The target was a Fodinibius protein annotated as "TLP18.3, Psb32 and MOLO-1 founding protein of phosphatase", possibly a single domain of it. The site combined helices, a strand and loops, with many charged side chains and accessible backbone groups.

Target sequence: MATQELLTEEEEQQIIAAINKTEQKTTGEVRVHIQKQCNGNALEHAARIFHDLGMDATKRKNGVLIYIAFEDHKAAVYAGKGIDKQVQEGYWNDVLNILLTHFKKDEFAKGIQEAISEVAGKLAELYPYEHDDIDELTNEISYQDN

Starting antibody Fv: VH: QVQLQESGPGLVKPSETLSLTCTVSGFSIDDTVWHWVRQAPGKGLEWLGVIYSFGSTSYNTPFTSRLTISVDTSKNQFSLKLSSVTAADTAVYYCARQGDRQRFHWGQGTLVTVSS VL: EIVLTQSPDFQSVTPKEKVTITCRASQSLIGALHWYQQKPDQSPKLLIKHASSLQSGIPSRFSGSGSGTDFTLTINSLEAEDAATYYCQQDANLPKTFGQGTKLEIK

Predicted structure:
Amino acid sequence: MATQELLTEEEEQQIIAAINKTEQKTTGEVRVHIQKQCNGNALEHAARIFHDLGMDATKRKNGVLIYIAFEDHKAAVYAGKGIDKQVQEGYWNDVLNILLTHFKKDEFAKGIQEAISEVAGKLAELYPYEHDDIDELTNEISYQDN
Amino acid sequence: QVQLQESGPGLVKPSETLSLTCTVSGFSIDDTVWHWVRQAPGKGLEWLGVIYSFGSTSYNTPFTSRLTISVDTSKNQFSLKLSSVTAADTAVYYCARQGDRQRFHWGQGTLVTVSS
Amino acid sequence: EIVLTQSPDFQSVTPKEKVTITCRASQSLIGALHWYQQKPDQSPKLLIKHASSLQSGIPSRFSGSGSGTDFTLTINSLEAEDAATYYCQQDANLPKTFGQGTKLEIK
Repeated sequence: MATQELLTEEEEQQIIAAINKTEQKTTGEVRVHIQKQCNGNALEHAARIFHDLGMDATKRKNGVLIYIAFEDHKAAVYAGKGIDKQVQEGYWNDVLNILLTHFKKDEFAKGIQEAISEVAGKLAELYPYEHDDIDELTNEISYQDN
Repeated sequence: QVQLQESGPGLVKPSETLSLTCTVSGFSIDDTVWHWVRQAPGKGLEWLGVIYSFGSTSYNTPFTSRLTISVDTSKNQFSLKLSSVTAADTAVYYCARQGDRQRFHWGQGTLVTVSS
Repeated sequence: EIVLTQSPDFQSVTPKEKVTITCRASQSLIGALHWYQQKPDQSPKLLIKHASSLQSGIPSRFSGSGSGTDFTLTINSLEAEDAATYYCQQDANLPKTFGQGTKLEIK
């Protein structure tokens, strides 16, 4: 299991908390996918997972996937076309370098948390949450008990 | 207000094709990702498959030979066809919208009974 | 495929009691685990997203916790209206899968 071999329970809880905090500040989404091994190219695997999750077909296309194959020492950052158009050239390589710098020190959880924090700041700047509640289905926004 | 509505025959004979339509209002079917989920009487939820806004599909493994999900953008509808049905396919069928952040927004559900 | 196993399958409970429902995943999810409530003849309703984040409009007596493969839904003072079937659901991989459900009834 990826978490049992790479992350302590406390580290995983911190990462989940960071993801949830991001969701409260932006309409965008950051996801983390960890597995043991990757047969082939990490970016191609990240793209497949991003597609399978439907993240490339969302209205704003502002999702970001952080992908890690830790036994192979591979990582990738894959982003939706919407956010990709809004960032400077080389931005995703900068996020990837946060991960890789920490990998060299066996600091996987810290690297993941810093990558999330970087992406969350960008998402909050570009896609603030306050106006996008209207784009969800009415029953989600207005649903109350009976 | 519910914005997804399943429609189709409530009764289908064994070996025939179950066909359902989900009519979408309030959103363009081109903008998001659409799923079918079913629930046999007294049983849990079973994910059937997904169609992406650009038309590709992914189906749960037991259904890959029998299931077709398609979209009609001019009618803002998507459809399910399940061939060669048996009594085991009796269920409430839900269409669902996948919103940002992977959340499902469900239709009302429609019961389909497979019986002679 | 990621298998989700819930426990218990069924529980008869008294109002005001604390109720705990567990969900065990066959592999780590890193927070890609959600909880739904389903009342008879109704569509499922999202309660908890990403293991622990309470959905807007859901009463604070509901909470979620857990990580890795072990997740818990807690109802901290059961109300009569909470009689329903509860499902965990993962969206870490396709196929998307649900737990088998936990039915709560009021004594």

All structures and binding effects described here were computed by a prediction model, and none was measured in a laboratory. Binder residues carry H: (heavy chain) or L: (light chain), and target residues have no prefix. Numbering is sequential along each chain.

In the starting model, the heavy chain lay over the stretch from H51 to R60 and reached E23 with CDR-H3. The light chain met helix residues E12, N20 and E23 and strand residues R31 and I34. Each mutant was built on and compared with the baseline, the best design up to that point.

## Mutant 1: H:S53->D

H:S53, in CDR-H2, only grazed A57. The modeled complex suggested that H:S53->D greatly loosened binding, and the baseline was kept. The mutant could not be placed reliably, so its contacts were unknown. One possibility was that aspartate brought a poorly accommodated charge near a stretch already containing D52 and D56.

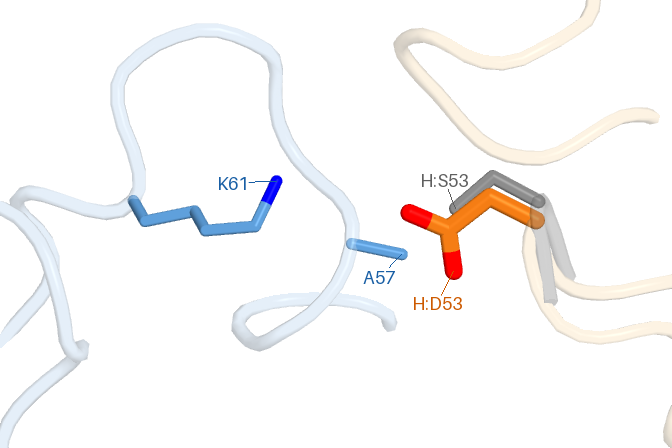
H:S53->D overlaid on the baseline pose near A57 and K61, with the old side chain gray, the new one orange and target residues blue. The close-ups each come from a single predicted structure, whose polar contacts are dashed; only those that persist from model to model count as bonds in the text.

## Mutant 2: H:F27->M

H:F27, in CDR-H1, had no consistent contact with the target. Carrying H:F27->M, the binder was predicted to bind far worse than the baseline, which stayed. No dependable binding geometry emerged, and the contacts did not explain the loss. An aromatic ring here often supports the CDR-H1 fold, a job that flexible methionine may have done less well.

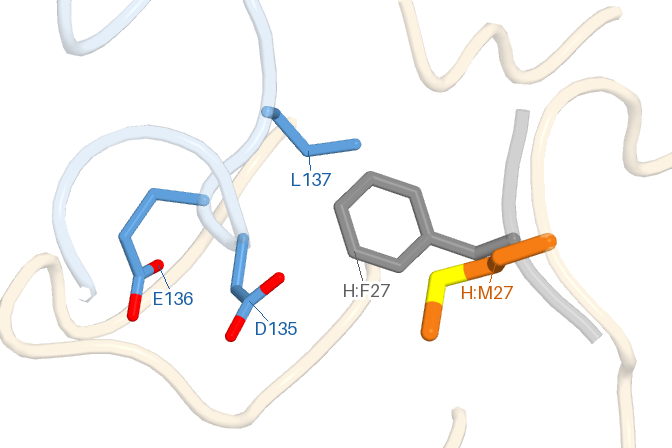
H:F27->M overlaid on the baseline pose, with D135, E136 and L137.

## Mutant 3: H:R101->K, H:Q102->G, L:A92->Y

In CDR-H3, H:R101 formed a salt bridge with E23, hydrogen-bonded to the E23 and T26 backbone, and lay against T27 and Y129. H:Q102 bonded to the L53 backbone, while L:A92 in CDR-L3 brushed R31, H33 and L53. The predicted effect of the three substitutions on binding was favorable, and the mutant became the baseline.

H:K101 kept the T26 bond and rested against E23 and E29, while H:G102 only skimmed R31. L:Y92 packed against H33 and bonded to the I34 backbone. Elsewhere, H:D31 lost its bond to K59, and H:V33 came away from G54 and A57. Tyrosine's fuller contact with the strand may have outweighed these losses, but no substitution was tested alone.

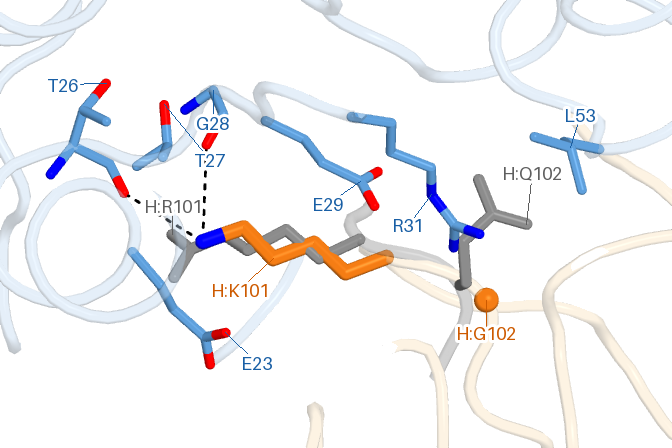
H:R101->K and H:Q102->G with E23, T26, E29, R31 and L53.

## Mutant 4: H:Y52->R, H:G102->Q

H:Y52, in CDR-H2, lay against H51 and D52 and bonded to the D52 backbone. H:G102 had only its faint contact with R31. The model suggested that the pair of substitutions tightened binding, and both were carried forward.

H:R52 preserved the packing and bonded to the backbone of H51 as well as D52. The restored H:Q102 regained the L53 backbone, bonded to E29 and packed against E29 and R31. H:V33 returned to G54, and H:K101 gained a salt bridge with E136. Long hydrogen-bond donors plausibly suited the carbonyls at this helix end, though their separate contributions were unresolved.

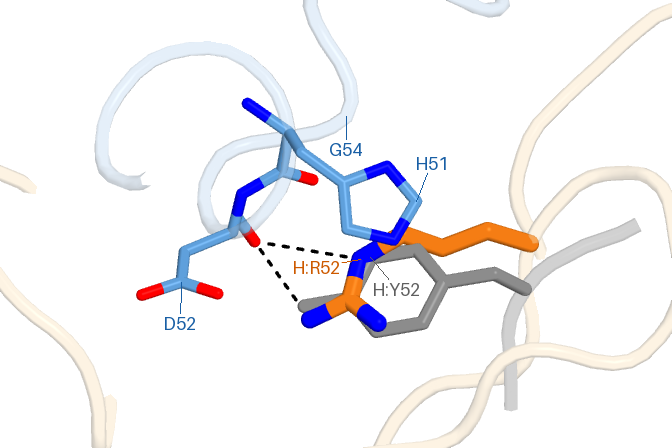
H:Y52->R with H51, D52 and G54.

## Mutant 5: H:S56->G, H:Q102->F

H:S56, in CDR-H2, hydrogen-bonded to H51, and H:Q102 to E29 and the L53 backbone. With both replaced, the binder was expected to bind far worse than the baseline and was set aside.

The pose shifted. H:G56 made no lasting contact, and H:F102 lay against E29, R31, L53 and M55 without glutamine's hydrogen bonds. The H:K101 bridge to E136 and the L:H50 bond to N20 also disappeared. Nonpolar bulk apparently could not make up for the lost polar contacts.

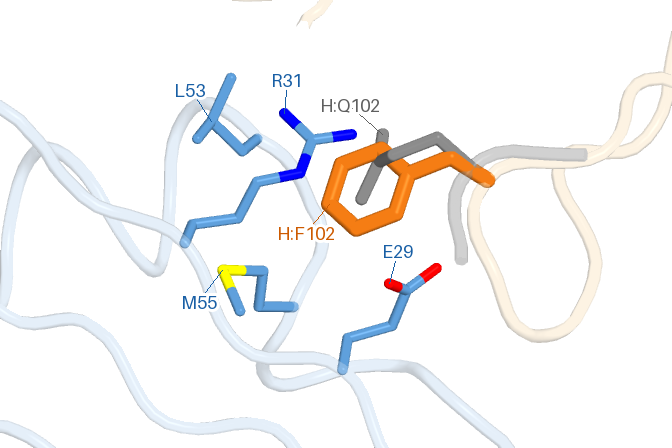
H:Q102->F with E29, R31, L53 and M55.

## Mutant 6: H:S53->D, H:Q98->F

H:S53 still grazed A57, and H:Q98 in CDR-H3 bonded to the L53 backbone. The computed effect of the pair on binding was strongly detrimental, and neither was retained. No reliable pose was found. A phenylalanine side chain cannot supply glutamine's hydrogen bond, but H:S53->D had already done badly alone, so the cost of H:Q98->F remained unknown.

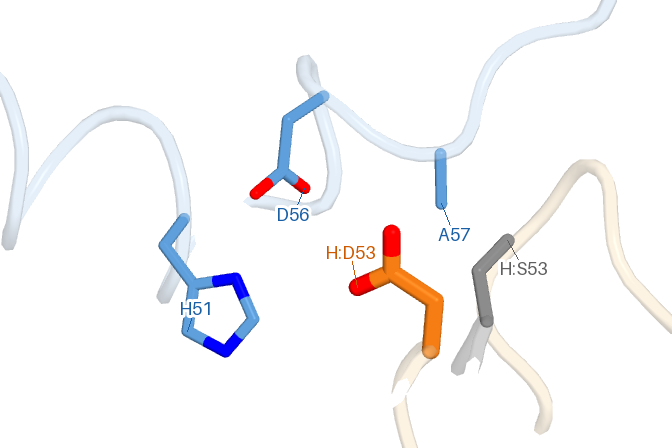
H:S53->D with H51, D56 and A57.

## Mutant 7: H:T32->Y

H:T32, in CDR-H1, made only marginal contact with A57. The modeled complex indicated that H:T32->Y tightened binding, and this mutant became the baseline.

H:Y32 packed against K59. Its neighbor H:D31 also packed there and recovered its backbone-to-backbone bond with K59, while H:V33 regained A57. This gain belonged to a single substitution. The ring probably gave lysine's long aliphatic chain a surface to rest on and helped seat the surrounding loop.

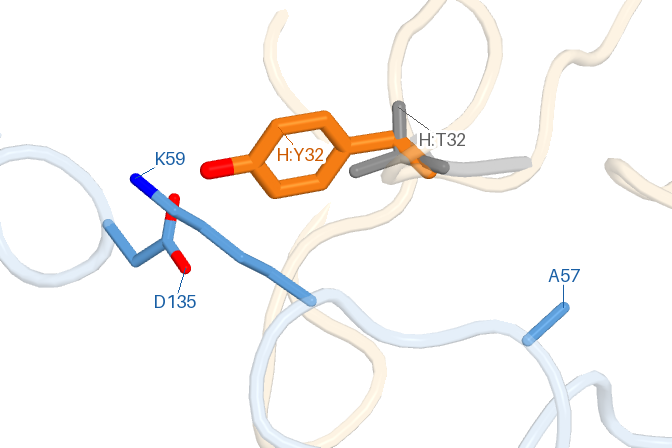
H:T32->Y with A57, K59 and D135.

## Mutant 8: H:R52->L, L:Y92->G

H:R52 held the backbone of H51 and D52, and L:Y92 engaged H33 and the I34 backbone. Carrying leucine and glycine instead, the binder was predicted to bind far worse, so the baseline stood. The complex was too uncertain for contacts to be read. Neither replacement offered a side-chain hydrogen bond, which may have weakened the heavy- and light-chain footholds together.

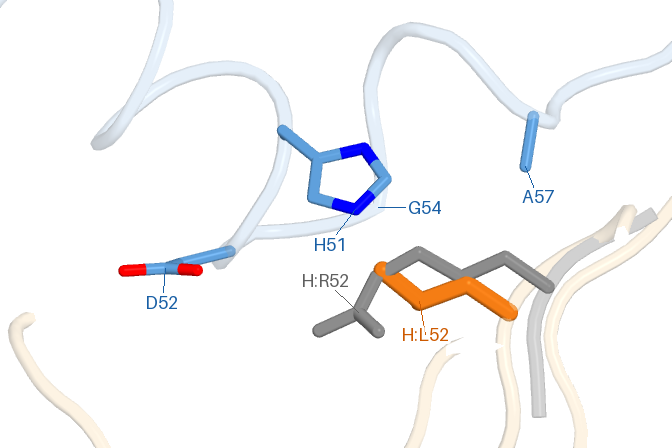
H:R52->L with H51, D52, G54 and A57.

## Mutant 9: H:S53->D, H:Q98->F, L:D91->S

H:S53 brushed A57, H:Q98 bonded to the L53 backbone, and L:D91 in CDR-L3 held R31 through a salt bridge and its own backbone. The modeled effect of the set on binding was severely detrimental, and it was dropped. The mutant had no trustworthy placement. Serine removed the charge that complemented R31, but the heavy-chain pair had fared badly without it, so little could be concluded about L:D91.

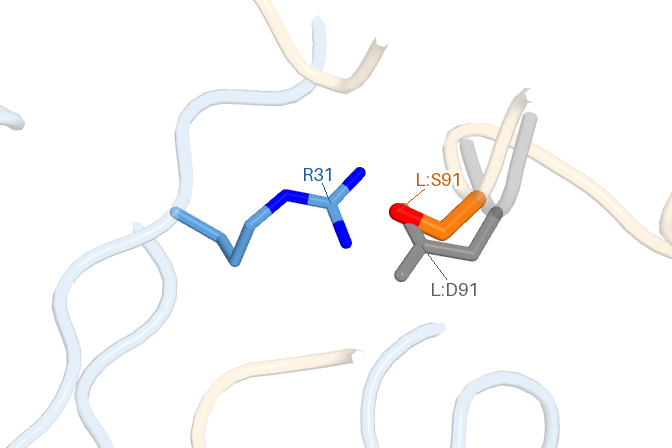
L:D91->S with R31.

## Mutant 10: H:D31->V, H:Y32->T, H:S56->Q

H:D31 and H:Y32 both rested on K59, the former also bonding to its backbone, and H:S56 bonded to H51. The model suggested that these substitutions loosened binding greatly, leaving the baseline unchanged.

H:V31 and H:T32 merely skimmed A57, and H:Q56 touched H51 without a hydrogen bond. L:H50 gained a bond to E23, but contacts from H:V33 to A57, H:K101 to E136 and H:H105 to D135 were lost. Release of K59 was a likely contributor, consistent with mutant 7.

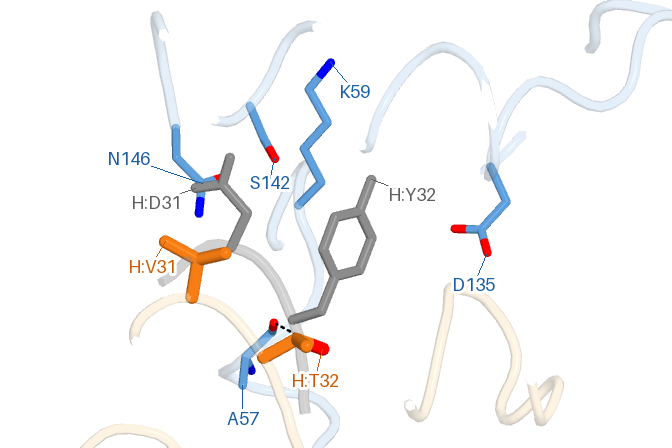
H:D31->V and H:Y32->T with A57, K59 and D135.

## Mutant 11: H:S56->Y

H:S56 contacted the target through its hydrogen bond to H51. Carrying H:S56->Y, the binder was predicted to bind worse than the baseline, and serine was kept.

H:Y56 found no stable partner. H:D31 came away from K59 and H:V33 from A57, although L:H50 gained a bond to E23. Serine's short reach seemed to suit H51, since glycine, glutamine and tyrosine all lost that bond, though only tyrosine was tested alone.

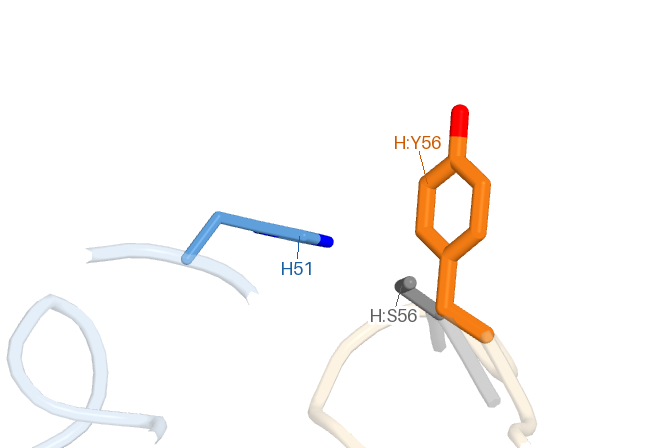
H:S56->Y with H51.

## Mutant 12: H:F54->R, L:D91->E, L:L94->V

H:F54 in CDR-H2 lay against A57. In CDR-L3, L:D91 paired with R31 and L:L94 leaned on D52. The predicted effect of the substitutions on binding was detrimental, and none was carried forward.

H:R54 had no persistent contact, L:E91 kept the R31 salt bridge without the backbone bond, and L:V94 hardly reached D52. H:K101 gained a backbone bond to R31, but H:Q102 lost L53 and L:K49 lost its bridge to E23. Reduced packing and the longer acid could each have contributed.

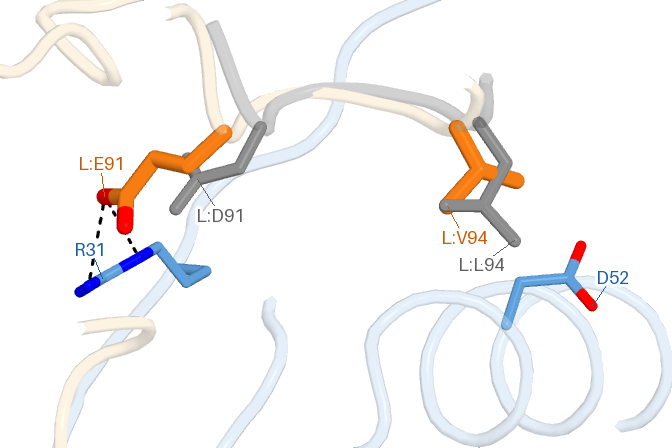
L:D91->E and L:L94->V with R31 and D52.

## Mutant 13: H:R97->L, L:Y92->Q, L:L94->H

H:R97, in CDR-H3, formed a salt bridge with D135, while L:Y92 engaged H33 and I34 and L:L94 touched D52. The modeled complex pointed to much looser binding with these substitutions, and the baseline stayed.

The binder moved on the target. H:L97 packed against L137, L:Q92 only brushed R31 and L53, and L:H94 bonded to the D52 backbone and lay on L53. H:K101 and H:R103 lost their bridges to E136. The new contacts apparently did not offset the lost charge pairing and strand contact.

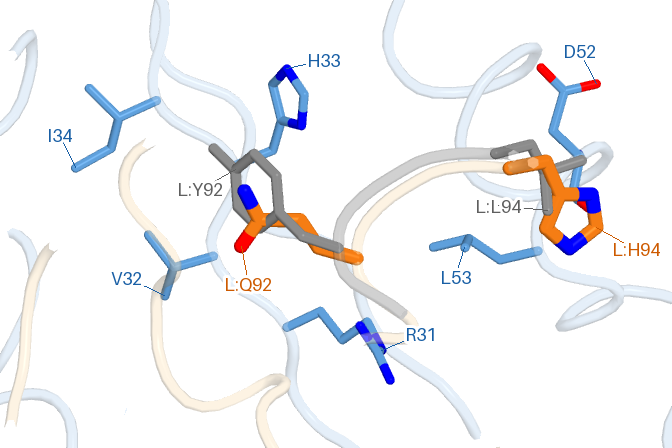
L:Y92->Q and L:L94->H with R31, H33, I34, D52 and L53.

## Mutant 14: H:Q102->E, H:H105->R

H:Q102 bonded to E29 and the L53 backbone, and H:H105, also in CDR-H3, to the D135 backbone. Carrying both substitutions, the binder was predicted to bind about like the baseline, which was retained.

In a shifted pose, H:E102 sat near the like charges of E136 and E140, and H:R105 packed against E140. H:K101 bridged to E23 and H:R103 to E29. H:D100 lost its bridge to R60 but also moved away from acidic D133 and D135. These gains and losses may have roughly canceled.

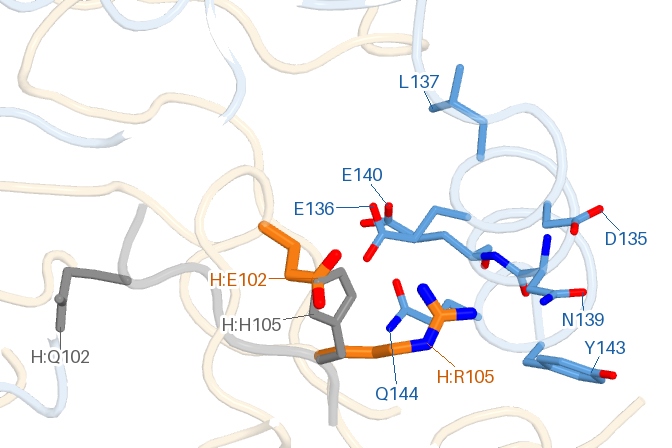
H:H105->R and H:Q102->E with D135, E136, N139 and E140.

## The best design and what the predictions favored

Mutant 7 was the best overall and was predicted to bind far better than the start. It differed from the start by H:T32->Y, H:Y52->R, H:R101->K and L:A92->Y, and its interface was modeled with confidence.

Final sequence: VH: QVQLQESGPGLVKPSETLSLTCTVSGFSIDDYVWHWVRQAPGKGLEWLGVIRSFGSTSYNTPFTSRLTISVDTSKNQFSLKLSSVTAADTAVYYCARQGDKQRFHWGQGTLVTVSS VL: EIVLTQSPDFQSVTPKEKVTITCRASQSLIGALHWYQQKPDQSPKLLIKHASSLQSGIPSRFSGSGSGTDFTLTINSLEAEDAATYYCQQDYNLPKTFGQGTKLEIK

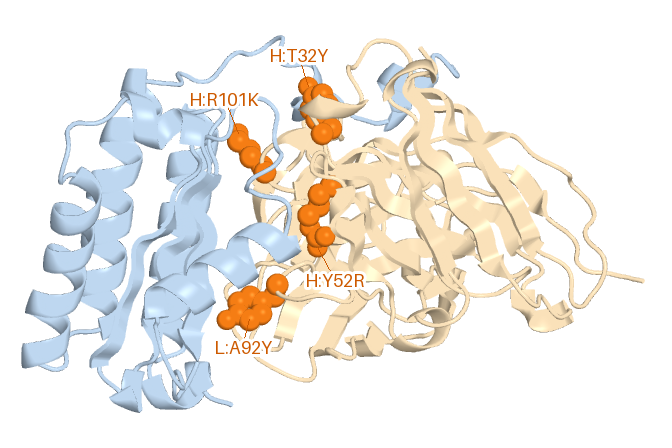
The whole final complex, with the target pale blue, the binder pale orange and side chains that differ from the start as orange spheres.

The predictions favored tyrosines where smaller residues had scarcely reached the target: H:Y32 against K59, the only gain isolated to one substitution, and L:Y92 against H33 and I34. Around H51 to L53 they favored hydrogen-bond donors, long ones at H:R52, H:Q98 and H:Q102 and a short hydroxyl at H:S56, flanked by nonpolar packing from H:F54 and L:L94.

The preferred model also matched charges. H:R97, H:K101 and H:R103 faced acidic D135 and E136, L:K49 faced E23, and L:D91 and H:D100 met R31 and R60, respectively. Support for these pairings came from contacts and combined substitutions, so their individual importance remained uncertain.

The predictions argued most directly against aspartate in place of H:S53, methionine for H:F27 and tyrosine for H:S56. The first two showed that a position with little target contact was not necessarily free to change. Combinations that traded polar interface residues for hydrophobic ones, or removed either added tyrosine, were also consistently disfavored.